Antibody variants against a Rhodobacterales beta barrel protein

The surface this antibody Fv covered was mostly a run of beta strands, where small nonpolar side chains lay among asparagines, tyrosines and charged groups, with loops and the amino-terminal segment at its margins. It belongs to a Rhodobacterales protein annotated as containing a transferrin-binding protein B C-lobe/N-lobe beta barrel domain. Nothing was measured: all structures and effects on binding are a model's predictions.

Target sequence: MNFIKTLIAGTGLFAVAACGGSNSGSDEFVVSSGVLEEVELPSGDDYAELPSVLKGLVNEFKDLNELNVATVTVPSGSADYSGVLGFGVDDDAYLSGDLAMTANFDDLTFNGTYSNITGQSDEGEALTVIGSVPVATTIRNNGDKVTFDGAAVGDVTLAGAAYRFDANIDGAFGGTDGEVALAQVSGNIYDYAEQEYEEIDGLAMLEQD

Starting antibody: VH: EVQLQQSGAELVKPGASVKLSCTASGFKFKKLYLHWVKQRPEQGLEWIGRIYLYNGNTKYDPKFQGKATITADTSSNSAYLQLSSLTSEDTAVYYCSRGLGNVGLDYWGQGTLVTVSA VL: DIQMTQSPSSLSASLGGKVTITCKASQDIRDILAWYQHKPGKGPRLLIHYATLLQPGIPSRFSGSGSGRDYSFSISNLEPEDIATYYCLQSYLNWTFGGGTKLEIK

Computed backbone of the complex, before any changes:
């Protein structure tokens, strides 16, 4: 599963048909407008191979991204957000869980916890996940959007084995007052037993409580 | 087997620019970060910046903003550090390194010496 | 900007002995800290990541500890190949090396 390819210049493709389904095979579908620009989402065969929970995530992420304007003015005060982070681990597994985060727009922080993580092997077998991961990001105004970037780093147990989740979070706020937050997720998961890293990519979406 | 091979030493004049290269073998540039690190003579290590090779996103330490430009070319498995408006403060060894998420710089190049001399 | 204070700047110790190096951050860095060995003519070598986790292939006589703002790195049973300069690196939100510790063995 590959979520990210940047076709810089900020304008990539015009609003391609969101239901672009005409692409077959190794499909990634570029969304060039909305809260995040140049986001590649799975489509065609790549989408069809996703487990139901990640199909749901992709669909809701696309809707939130397209239906909201980018937030261009940093809000004031603080707000709580709830949402979901879902990701694939190379070719081996798919995971998703809950995000609970608090934006402090006066301090420019957007921090929280990734928890209640569940997983599924690429063959459809449920994977037991134990643990939660702290999330820390900084809010920025990059001239035309209110963005956030940071990390989710922490240990989890996946199918009885110890792993370190180490993800970069790169996102933006949407809506006039930052009602939604959307992010691309990249990085790795470290297998302590095998002493190996596996690459991850995914999406996060949150709505203000 | 995993290696980052850096370009050779540079002797350059003040005010010029230089472009250093770092070529990977034993893995592909895709979903990983490449970092550049500076070490002046008898000084410590300084982080310059990084590039996410999958999408080209860069991040820089503020003191190198405008001084350094990091790029990559996945077709040649190479990354580049360009330094502009060179001064004697830029005389240093420059390392490239592979990043593992937010913490690990686990493979390092051998370093490239840049000497800025009138 | 997170500042890192690494102490001491140099050390001298005997073979078979033990040394300890510290790094202090200006704010909580959530254990997102690594330790490196650097020898002249080579790139730095990652020893420890996430404050306490030994990188594969690194001997267990190297260790890391600490949390929050205060971190320590130790080498026990010092060997001649341990002559090097050692650095911490914090990477919570931004990236900052400590000033380094030059280790000599007498």
């Amino acid at each position: 599963m590959n979520f990210i390819k940047t076709l810089i210049a900020g304008t990539g493709l015009f609003a391609v048909a969101a239901c672009g389904g005409s692409n077959s095979g190794s499909d990634e579908f570029v969304v060039s407008s909305g809260v995040l620009e140049e986001v590649e989402l799975p489509s065609g065969d790549d989408y069809a191979e996703l487990p139901s929970v990640l199909k749901g995530l992709v669909n809701e992420f696309k809707d939130l991204n397209e239906l909201n304007v980018a937030t261009v003015t940093v809000p004031s005060g603080s707000a709580d957000y709830s949402g979901v982070l879902g990701f694939g681990v190379d070719d081996d597994a798919y995971l998703s869980g809950d995000l609970a985060m608090t934006a402090n727009f006066d301090d420019l922080t957007f921090n929280g916890t990734y928890s209640n993580i569940t997983g599924q092997s690429d063959e459809g077998e449920a994977l037991t996940v134990i643990g939660s991961v702290p999330v820390a990001t900084t809010i920025r105004n990059n001239g035309d959007k209110v963005t956030f970037d940071g990390a989710a780093v922490g240990d989890v147990t996946l199918a009885g084995a110890a792993y370190r989740f180490d993800a970069n979070i790169d996102g933006a706020f949407g809506g006039t007052d930052g009602e939604v937050a959307l992010a691309q997720v990249s990085g790795n998961i470290y297998d302590y037993a095998e002493q190996e890293y596996e690459e991850i990519d995914g999406l996060a979406m949150l709505e203000q409580d | 087997e995993v290696q980052l091979q850096q370009s050779g030493a540079e002797l350059v004049k003040p005010g010029a620019s230089v472009k250093l290269s770092c070529t990977a073998s034993g893995f592909k540039f895709k979903k990983l970060y490449l970092h550049w690190v500076k070490q002046r003579p008898e000084q410590g290590l300084e982080w310059i910046g990084r590039i996410y090779l999958y999408n080209g996103n860069t991040k820089y330490d503020p003191k190198f903003q405008g001084k350094a430009t990091i790029t990559a070319d996945t077709s040649s498995n190479s990354a580049y550090l360009q330094l502009s408006s060179l001064t004697s403060e830029d005389t240093a060894v420059y390392y490239c390194s592979r990043g593992l998420g937010n913490v690990g710089l686990d493979y390092w190049g051998q370093g490239t010496l840049v000497t800025v001399s009138a | 900007d997170i500042q890192m204070t690494q102490s001491p700047s140099s050390l001298s110790a005997s073979l078979g002995g033990k040394v300890t190096i510290t790094c202090k951050a200006s704010q909580d860095i959530r254990d997102i800290l690594a330790w490196y060995q650097h020898k002249p003519g080579k790139g730095p070598r990652l020893l420890i990541h996430y404050a306490t986790l030994l990188q594969p292939g690194i001997p267990s006589r190297f260790s890391g500890s600490g949390s929050g703002r205060d971190y320590s790195f130790s080498i026990s049973n010092l060997e001649p190949e341990d002559i090097a300069t050692y650095y911490c690196l914090q990477s919570y939100l931004n990236w900052t090396f400590g000033g380094g510790t030059k280790l000599e063995i007498k």

Numbering runs sequentially along each chain rather than following an antibody scheme. Antibody residues are marked heavy-chain or light-chain, and all others are the target's.

At the outset, heavy-chain Asn102 hydrogen bonded to Asp166 and Asn168, and heavy-chain Tyr33 to Asn168 and Ser186. Heavy-chain Lys31 and Lys59 paired with Asp201 and Asp149, respectively, while the light chain lay across Ala136, Val153, Arg164, Tyr190 and Tyr192. Each variant was compared with the reference, the best design up to that point.

As a variant of the reference, heavy-chain Gly101 to Thr was predicted to be a much weaker binder. The glycine, in CDR-H3, only grazed Asp166, Asn168 and Asn188, and with threonine the antibody could not be placed reliably. A branched side chain may have crowded this spot or strained the loop.

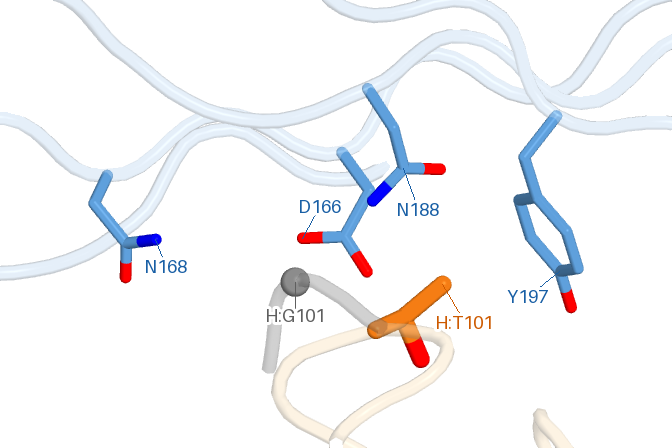
Heavy-chain Gly101 to Thr overlaid on the earlier pose near Asp166, Asn168 and Asn188, with the old side chain gray, the new one orange and target residues blue. In every panel, a dashed line is a polar contact in that particular model; the text follows the consensus of the predictions, so the two can differ.

Swapped into the reference, heavy-chain Asn55 to Asp severely impaired predicted binding. This CDR-H2 asparagine merely brushed Thr6, yet the aspartate variant had no dependable pose. Added negative charge may be unwelcome on an acid-rich target, but so light a contact does not explain the loss.

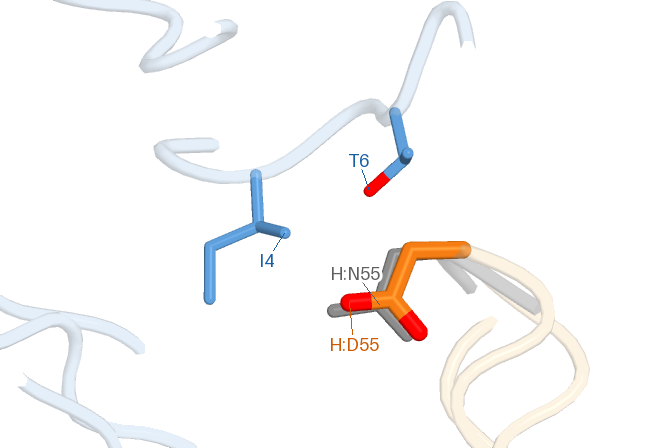
Heavy-chain Asn55 to Asp overlaid on the earlier pose, beside Ile4 and Thr6.

For light-chain Asp31 to Asn, the computed effect on binding was favorable, and the variant became the reference. Neither residue at this CDR-L1 position made lasting contact with the target. The pose shifted and light-chain Tyr50 lost its hydrogen bond and packing with Asp166, so the contacts do not account for the gain. Removing a negative charge may have eased longer-range repulsion.

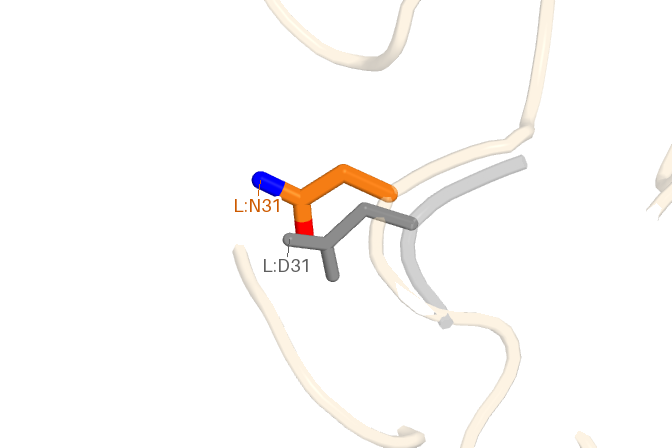
Light-chain Asp31 to Asn, with no target residue near enough to draw.

Once heavy-chain Tyr54 to Phe and Leu100 to Asn were combined with light-chain Arg30 to Tyr and Ile32 to Met, the antibody was expected to grip far more loosely than the reference. Heavy-chain Tyr54 had rested on Thr6 and hydrogen bonded to the backbone of Lys5 and Thr6; phenylalanine, lacking the hydroxyl, lay against Phe14 instead. Heavy-chain Asn100 kept a backbone bond to Asn188 but lost the leucine's packing on Tyr197. Light-chain Tyr30 stayed on Pro134 and added a backbone bond to Arg164, and light-chain Met32 stayed on Val153. The pose moved, and heavy-chain Val103 lost its backbone bond to Asp166. Any of these losses could have mattered, and no single edit can be blamed.

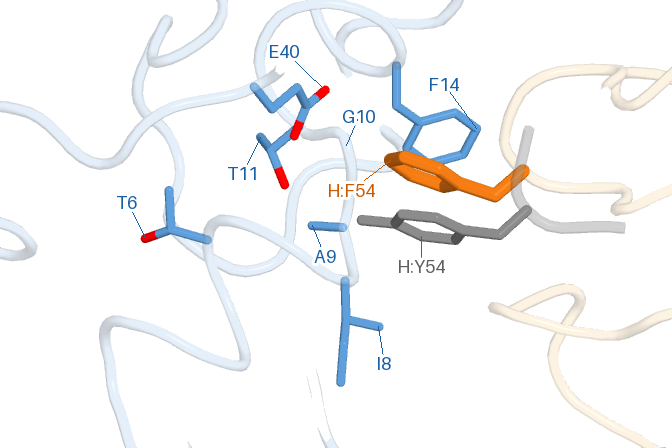
Heavy-chain Tyr54 to Phe, with Thr6, Ile8 and Phe14 among the surrounding target residues.

Light-chain Ile32 to Gln, set against the reference, came out far worse in predicted binding. The isoleucine had packed against Val153, and the glutamine variant found no convincing pose. In this setting, a flexible polar side chain was probably a poor substitute for that nonpolar contact.

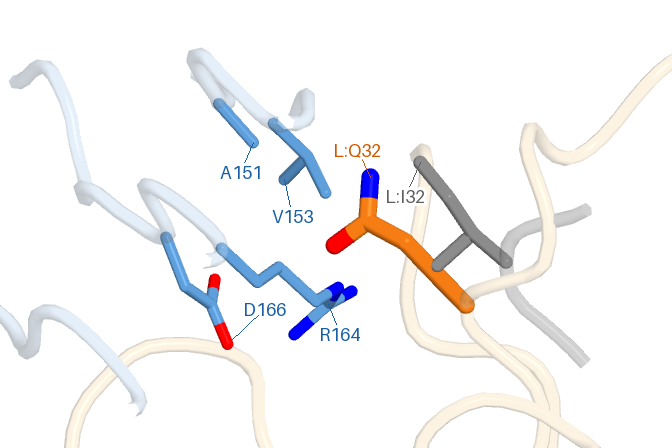
Light-chain Ile32 to Gln near Ala151, Val153, Arg164 and Asp166.

The variant carrying heavy-chain Tyr33 to Thr, Tyr54 to His and Gly101 to Arg, with light-chain Tyr50 to Pro, was modelled as a much weaker binder. No reliable pose emerged. The edits removed tyrosines that had engaged Asn168 and Ser186, Lys5 and Thr6, and Val153 and Arg164, respectively, and put a long side chain where glycine had been. Their separate costs are unknown.

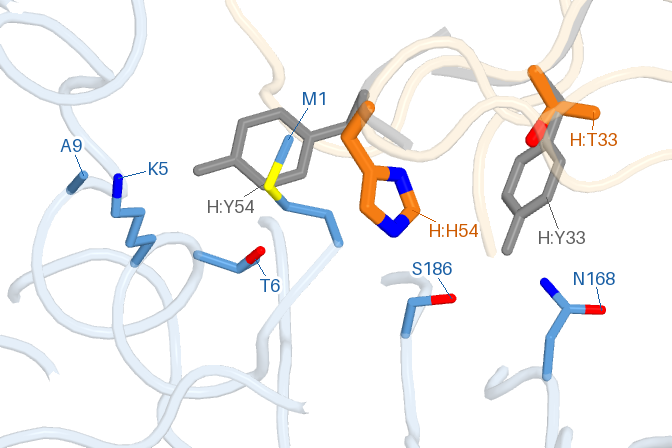
Heavy-chain Tyr54 to His and Tyr33 to Thr overlaid on the earlier pose, with Lys5, Thr6, Asn168 and Ser186.

Introduced into the reference, heavy-chain Val103 to Asp boosted predicted binding and was carried forward. The valine had leaned on Arg164, with its backbone bonded to Asp166. Aspartate instead formed a salt bridge with Arg164 and both packed against and hydrogen bonded to Tyr197. As the pose adjusted, light-chain His49 gained a hydrogen bond to Tyr197 and light-chain Leu53 reached Tyr190, while light-chain Tyr92 eased off Ala136. A short carboxylate plausibly suited a site offering both a positive charge and a hydroxyl.

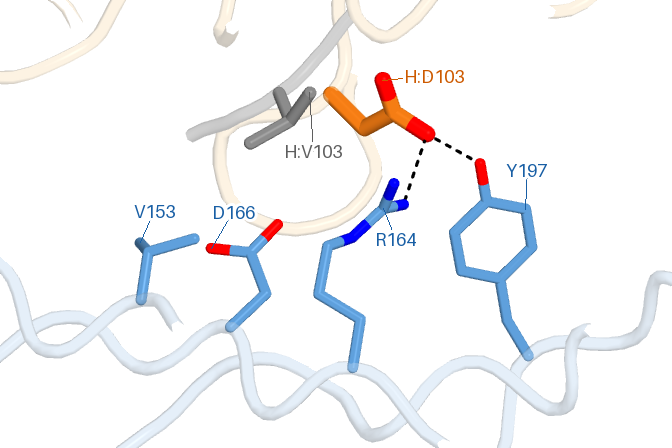
Heavy-chain Val103 to Asp among Val153, Arg164, Asp166 and Tyr197.

Heavy-chain Leu100 to Phe was evaluated together with light-chain Arg30 to Tyr, Ile32 to Gln and Tyr92 to Leu; the prediction was favorable, and this variant became the reference. Heavy-chain Phe100 kept the packing on Tyr197, while the backbone bond to Asn188 passed to heavy-chain Gly101. Light-chain Tyr30 covered Val153 as well as Pro134 and bonded through its backbone to Arg164. Light-chain Gln32 stayed on Val153 and also hydrogen bonded to Arg164, and light-chain Leu92 settled on Ala136, which the tyrosine had only skimmed. In the shifted pose, light-chain Tyr50 reached Tyr190 and light-chain Asn94 bonded to Arg140, though light-chain His49 lost its bond to Tyr197.

The credit belongs to the set. The same glutamine had fared badly alone, and the same light-chain Tyr30 had appeared in a losing combination. Perhaps the tyrosine's cover over Val153 now made a polar neighbor affordable, but no variant isolated that effect.

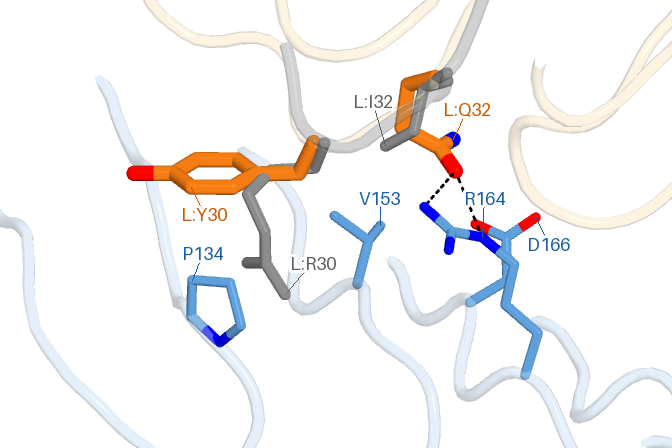
Light-chain Arg30 to Tyr and Ile32 to Gln beside Pro134, Val153, Arg164 and Asp166.

With heavy-chain Lys31 to Ser, Tyr54 to Leu and Gly101 to Arg, plus light-chain Leu92 to Glu, the predicted grip was far looser than the reference's. The complex could not be modelled with confidence. Heavy-chain Lys31 had lain against Glu199, heavy-chain Tyr54 had only grazed Lys5 and Ile8, and heavy-chain Gly101 had bonded to Asn188. Bulk in place of that glycine and charge against nonpolar Ala136 are both reasonable suspects.

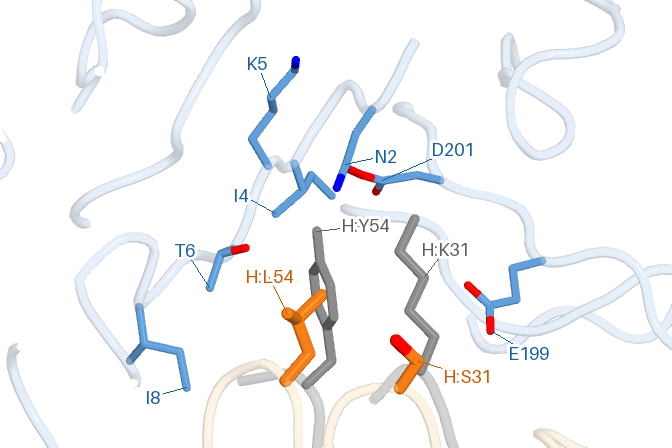
Heavy-chain Lys31 to Ser and Tyr54 to Leu overlaid on the earlier pose, near Lys5, Ile8, Glu199 and Asp201.

Compared with the reference, heavy-chain Asp103 to Glu was computed to bind far worse. By now the aspartate no longer bridged to Arg164, but held Tyr197 and made a backbone bond to Asp166. Glutamate kept Tyr197 and restored the salt bridge, yet the bond to Asp166 went. Light-chain Tyr30 and Gln32 also lost their bonds to Arg164, and the former left Val153. The longer acid apparently engaged the arginine at the light chain's expense, so a new salt bridge need not be a net gain.

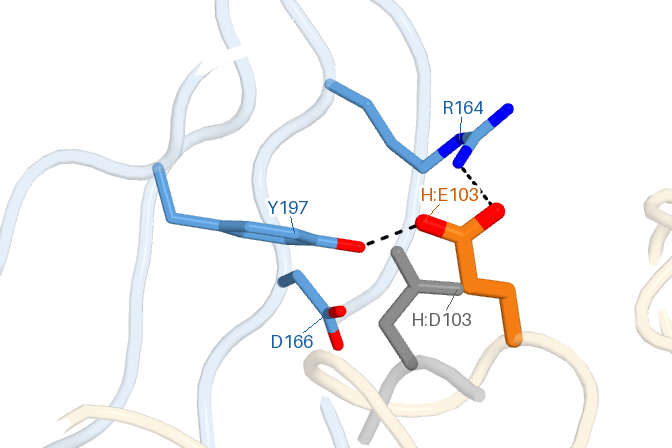
Heavy-chain Asp103 to Glu with Arg164, Asp166 and Tyr197.

Heavy-chain Gly101 to Asp gave a weaker predicted binder than the reference. The aspartate hydrogen bonded to Asn168 and light-chain Gln32 gained a bond to Asp166, but the glycine's backbone bond to Asn188 disappeared. As with threonine, this suggests that the loop sat best without a side chain here, even one that found a partner.

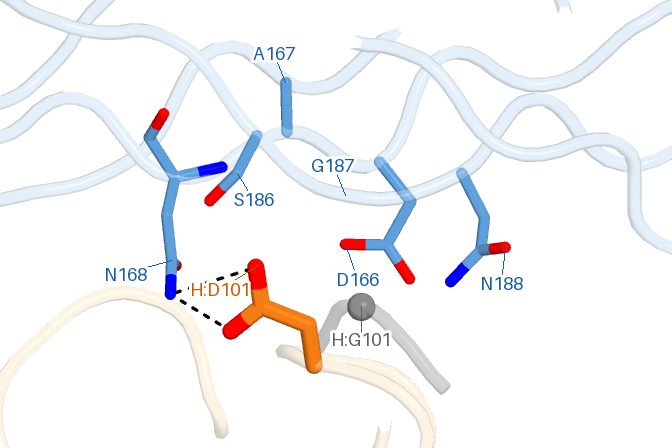
Heavy-chain Gly101 to Asp near Asp166, Asn168, Ser186 and Asn188.

Swapped in together, heavy-chain Tyr54 to Met, Gly56 to Leu, Asn57 to Phe and Asn102 to Val greatly impaired modelled binding. No trustworthy pose remained. The CDR-H2 positions had made little or no contact, whereas heavy-chain Asn102 had bonded to Asp166 and Asn168. Valine has no side-chain amide to do that, making it the likeliest cause, although the other edits could have distorted CDR-H2.

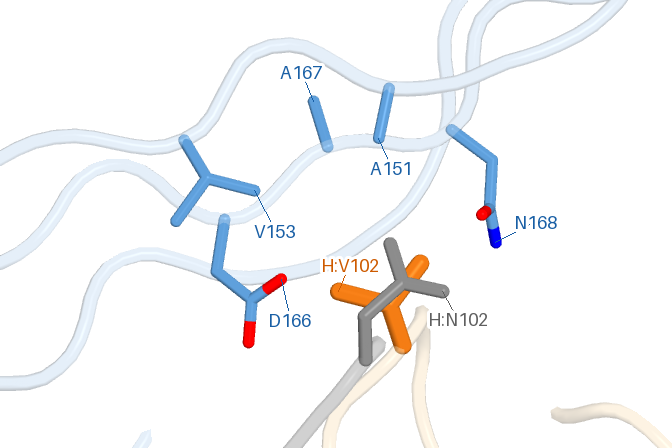
Heavy-chain Asn102 to Val beside Asp166, Ala167 and Asn168.

For heavy-chain Arg50 to Ser and Asp103 to Arg, combined with light-chain Tyr30 to His and Gln32 to Asp, the prediction was strongly unfavorable. Again the antibody had no credible placement. Heavy-chain Arg50 had bonded to Asn168, and the other positions had held Tyr197, Pro134, Val153 and Arg164. Putting arginine near Arg164 and aspartate near Asp166 may have set like charges against each other.

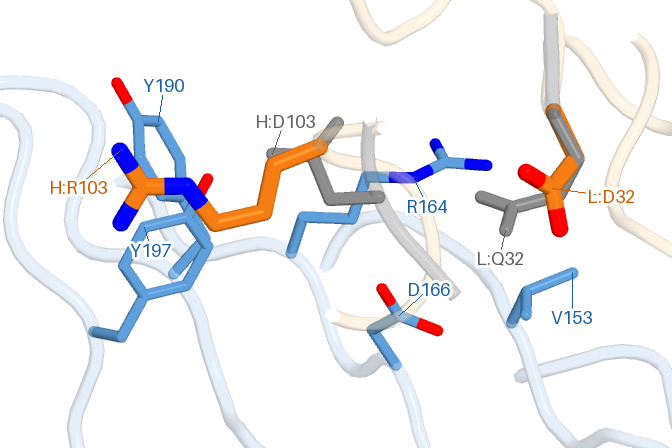
Heavy-chain Asp103 to Arg and light-chain Gln32 to Asp overlaid on the earlier pose, with Val153, Arg164, Asp166 and Tyr197.

Once heavy-chain Asn57 to Trp was made, the antibody was expected to grip about as tightly as the reference, which was retained. The asparagine had made no persistent contact, while tryptophan lay against Asp170 and Gln184. There was room for the ring, but covering polar residues seemingly earned little.

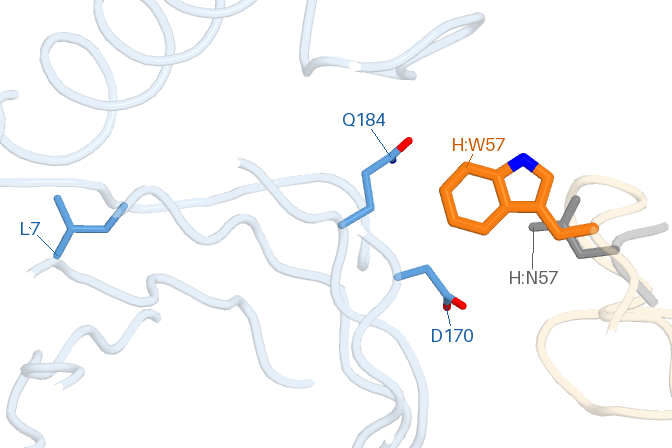
Heavy-chain Asn57 to Trp near Leu7, Asp170 and Gln184.

The best design overall carried heavy-chain Leu100 to Phe and Val103 to Asp, with light-chain Arg30 to Tyr, Asp31 to Asn, Ile32 to Gln and Tyr92 to Leu. It was predicted to bind far better than the starting antibody, through a confidently modelled interface.

Final antibody: VH: EVQLQQSGAELVKPGASVKLSCTASGFKFKKLYLHWVKQRPEQGLEWIGRIYLYNGNTKYDPKFQGKATITADTSSNSAYLQLSSLTSEDTAVYYCSRGFGNDGLDYWGQGTLVTVSA VL: DIQMTQSPSSLSASLGGKVTITCKASQDIYNQLAWYQHKPGKGPRLLIHYATLLQPGIPSRFSGSGSGRDYSFSISNLEPEDIATYYCLQSLLNWTFGGGTKLEIK

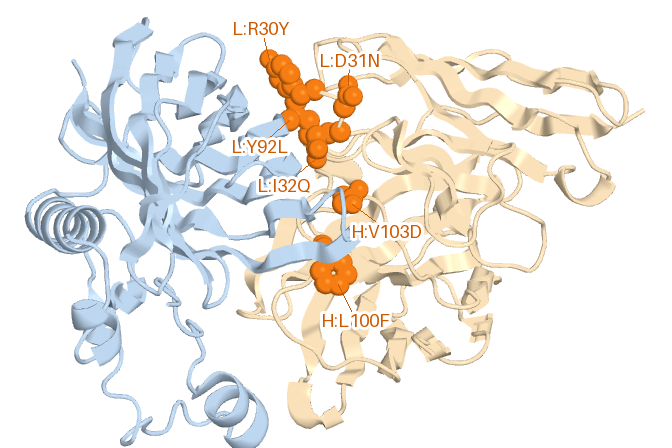
The whole final complex, with the target pale blue, the antibody pale orange and side chains that differ from the start as orange spheres.

On this target, the predictions favor a close-fitting CDR-H3 over the polar strands: heavy-chain Gly101 against Asn188, the amide of heavy-chain Asn102 at Asp166 and Asn168, and the short acid of heavy-chain Asp103 at Tyr197, with heavy-chain Phe100 packing alongside. Around it, the favored design kept hydrogen-bond donors at heavy-chain Tyr33 and Arg50 for Asn168, and a positive charge at heavy-chain Lys59 for Asp149 and Asp170.

In the light chain, the predictions favor neutral Asn31 and, as a set with heavy-chain Phe100, aromatic Tyr30, polar Gln32 and nonpolar Leu92, covering the target's Pro134, Val153, Arg164 and Ala136. Light-chain His49, Tyr50 and Leu53 supply packing around Tyr190. The predictions argue against replacing heavy-chain Gly101, lengthening heavy-chain Asp103, placing an acid at heavy-chain position 55, or introducing light-chain Gln32 without its accompanying edits.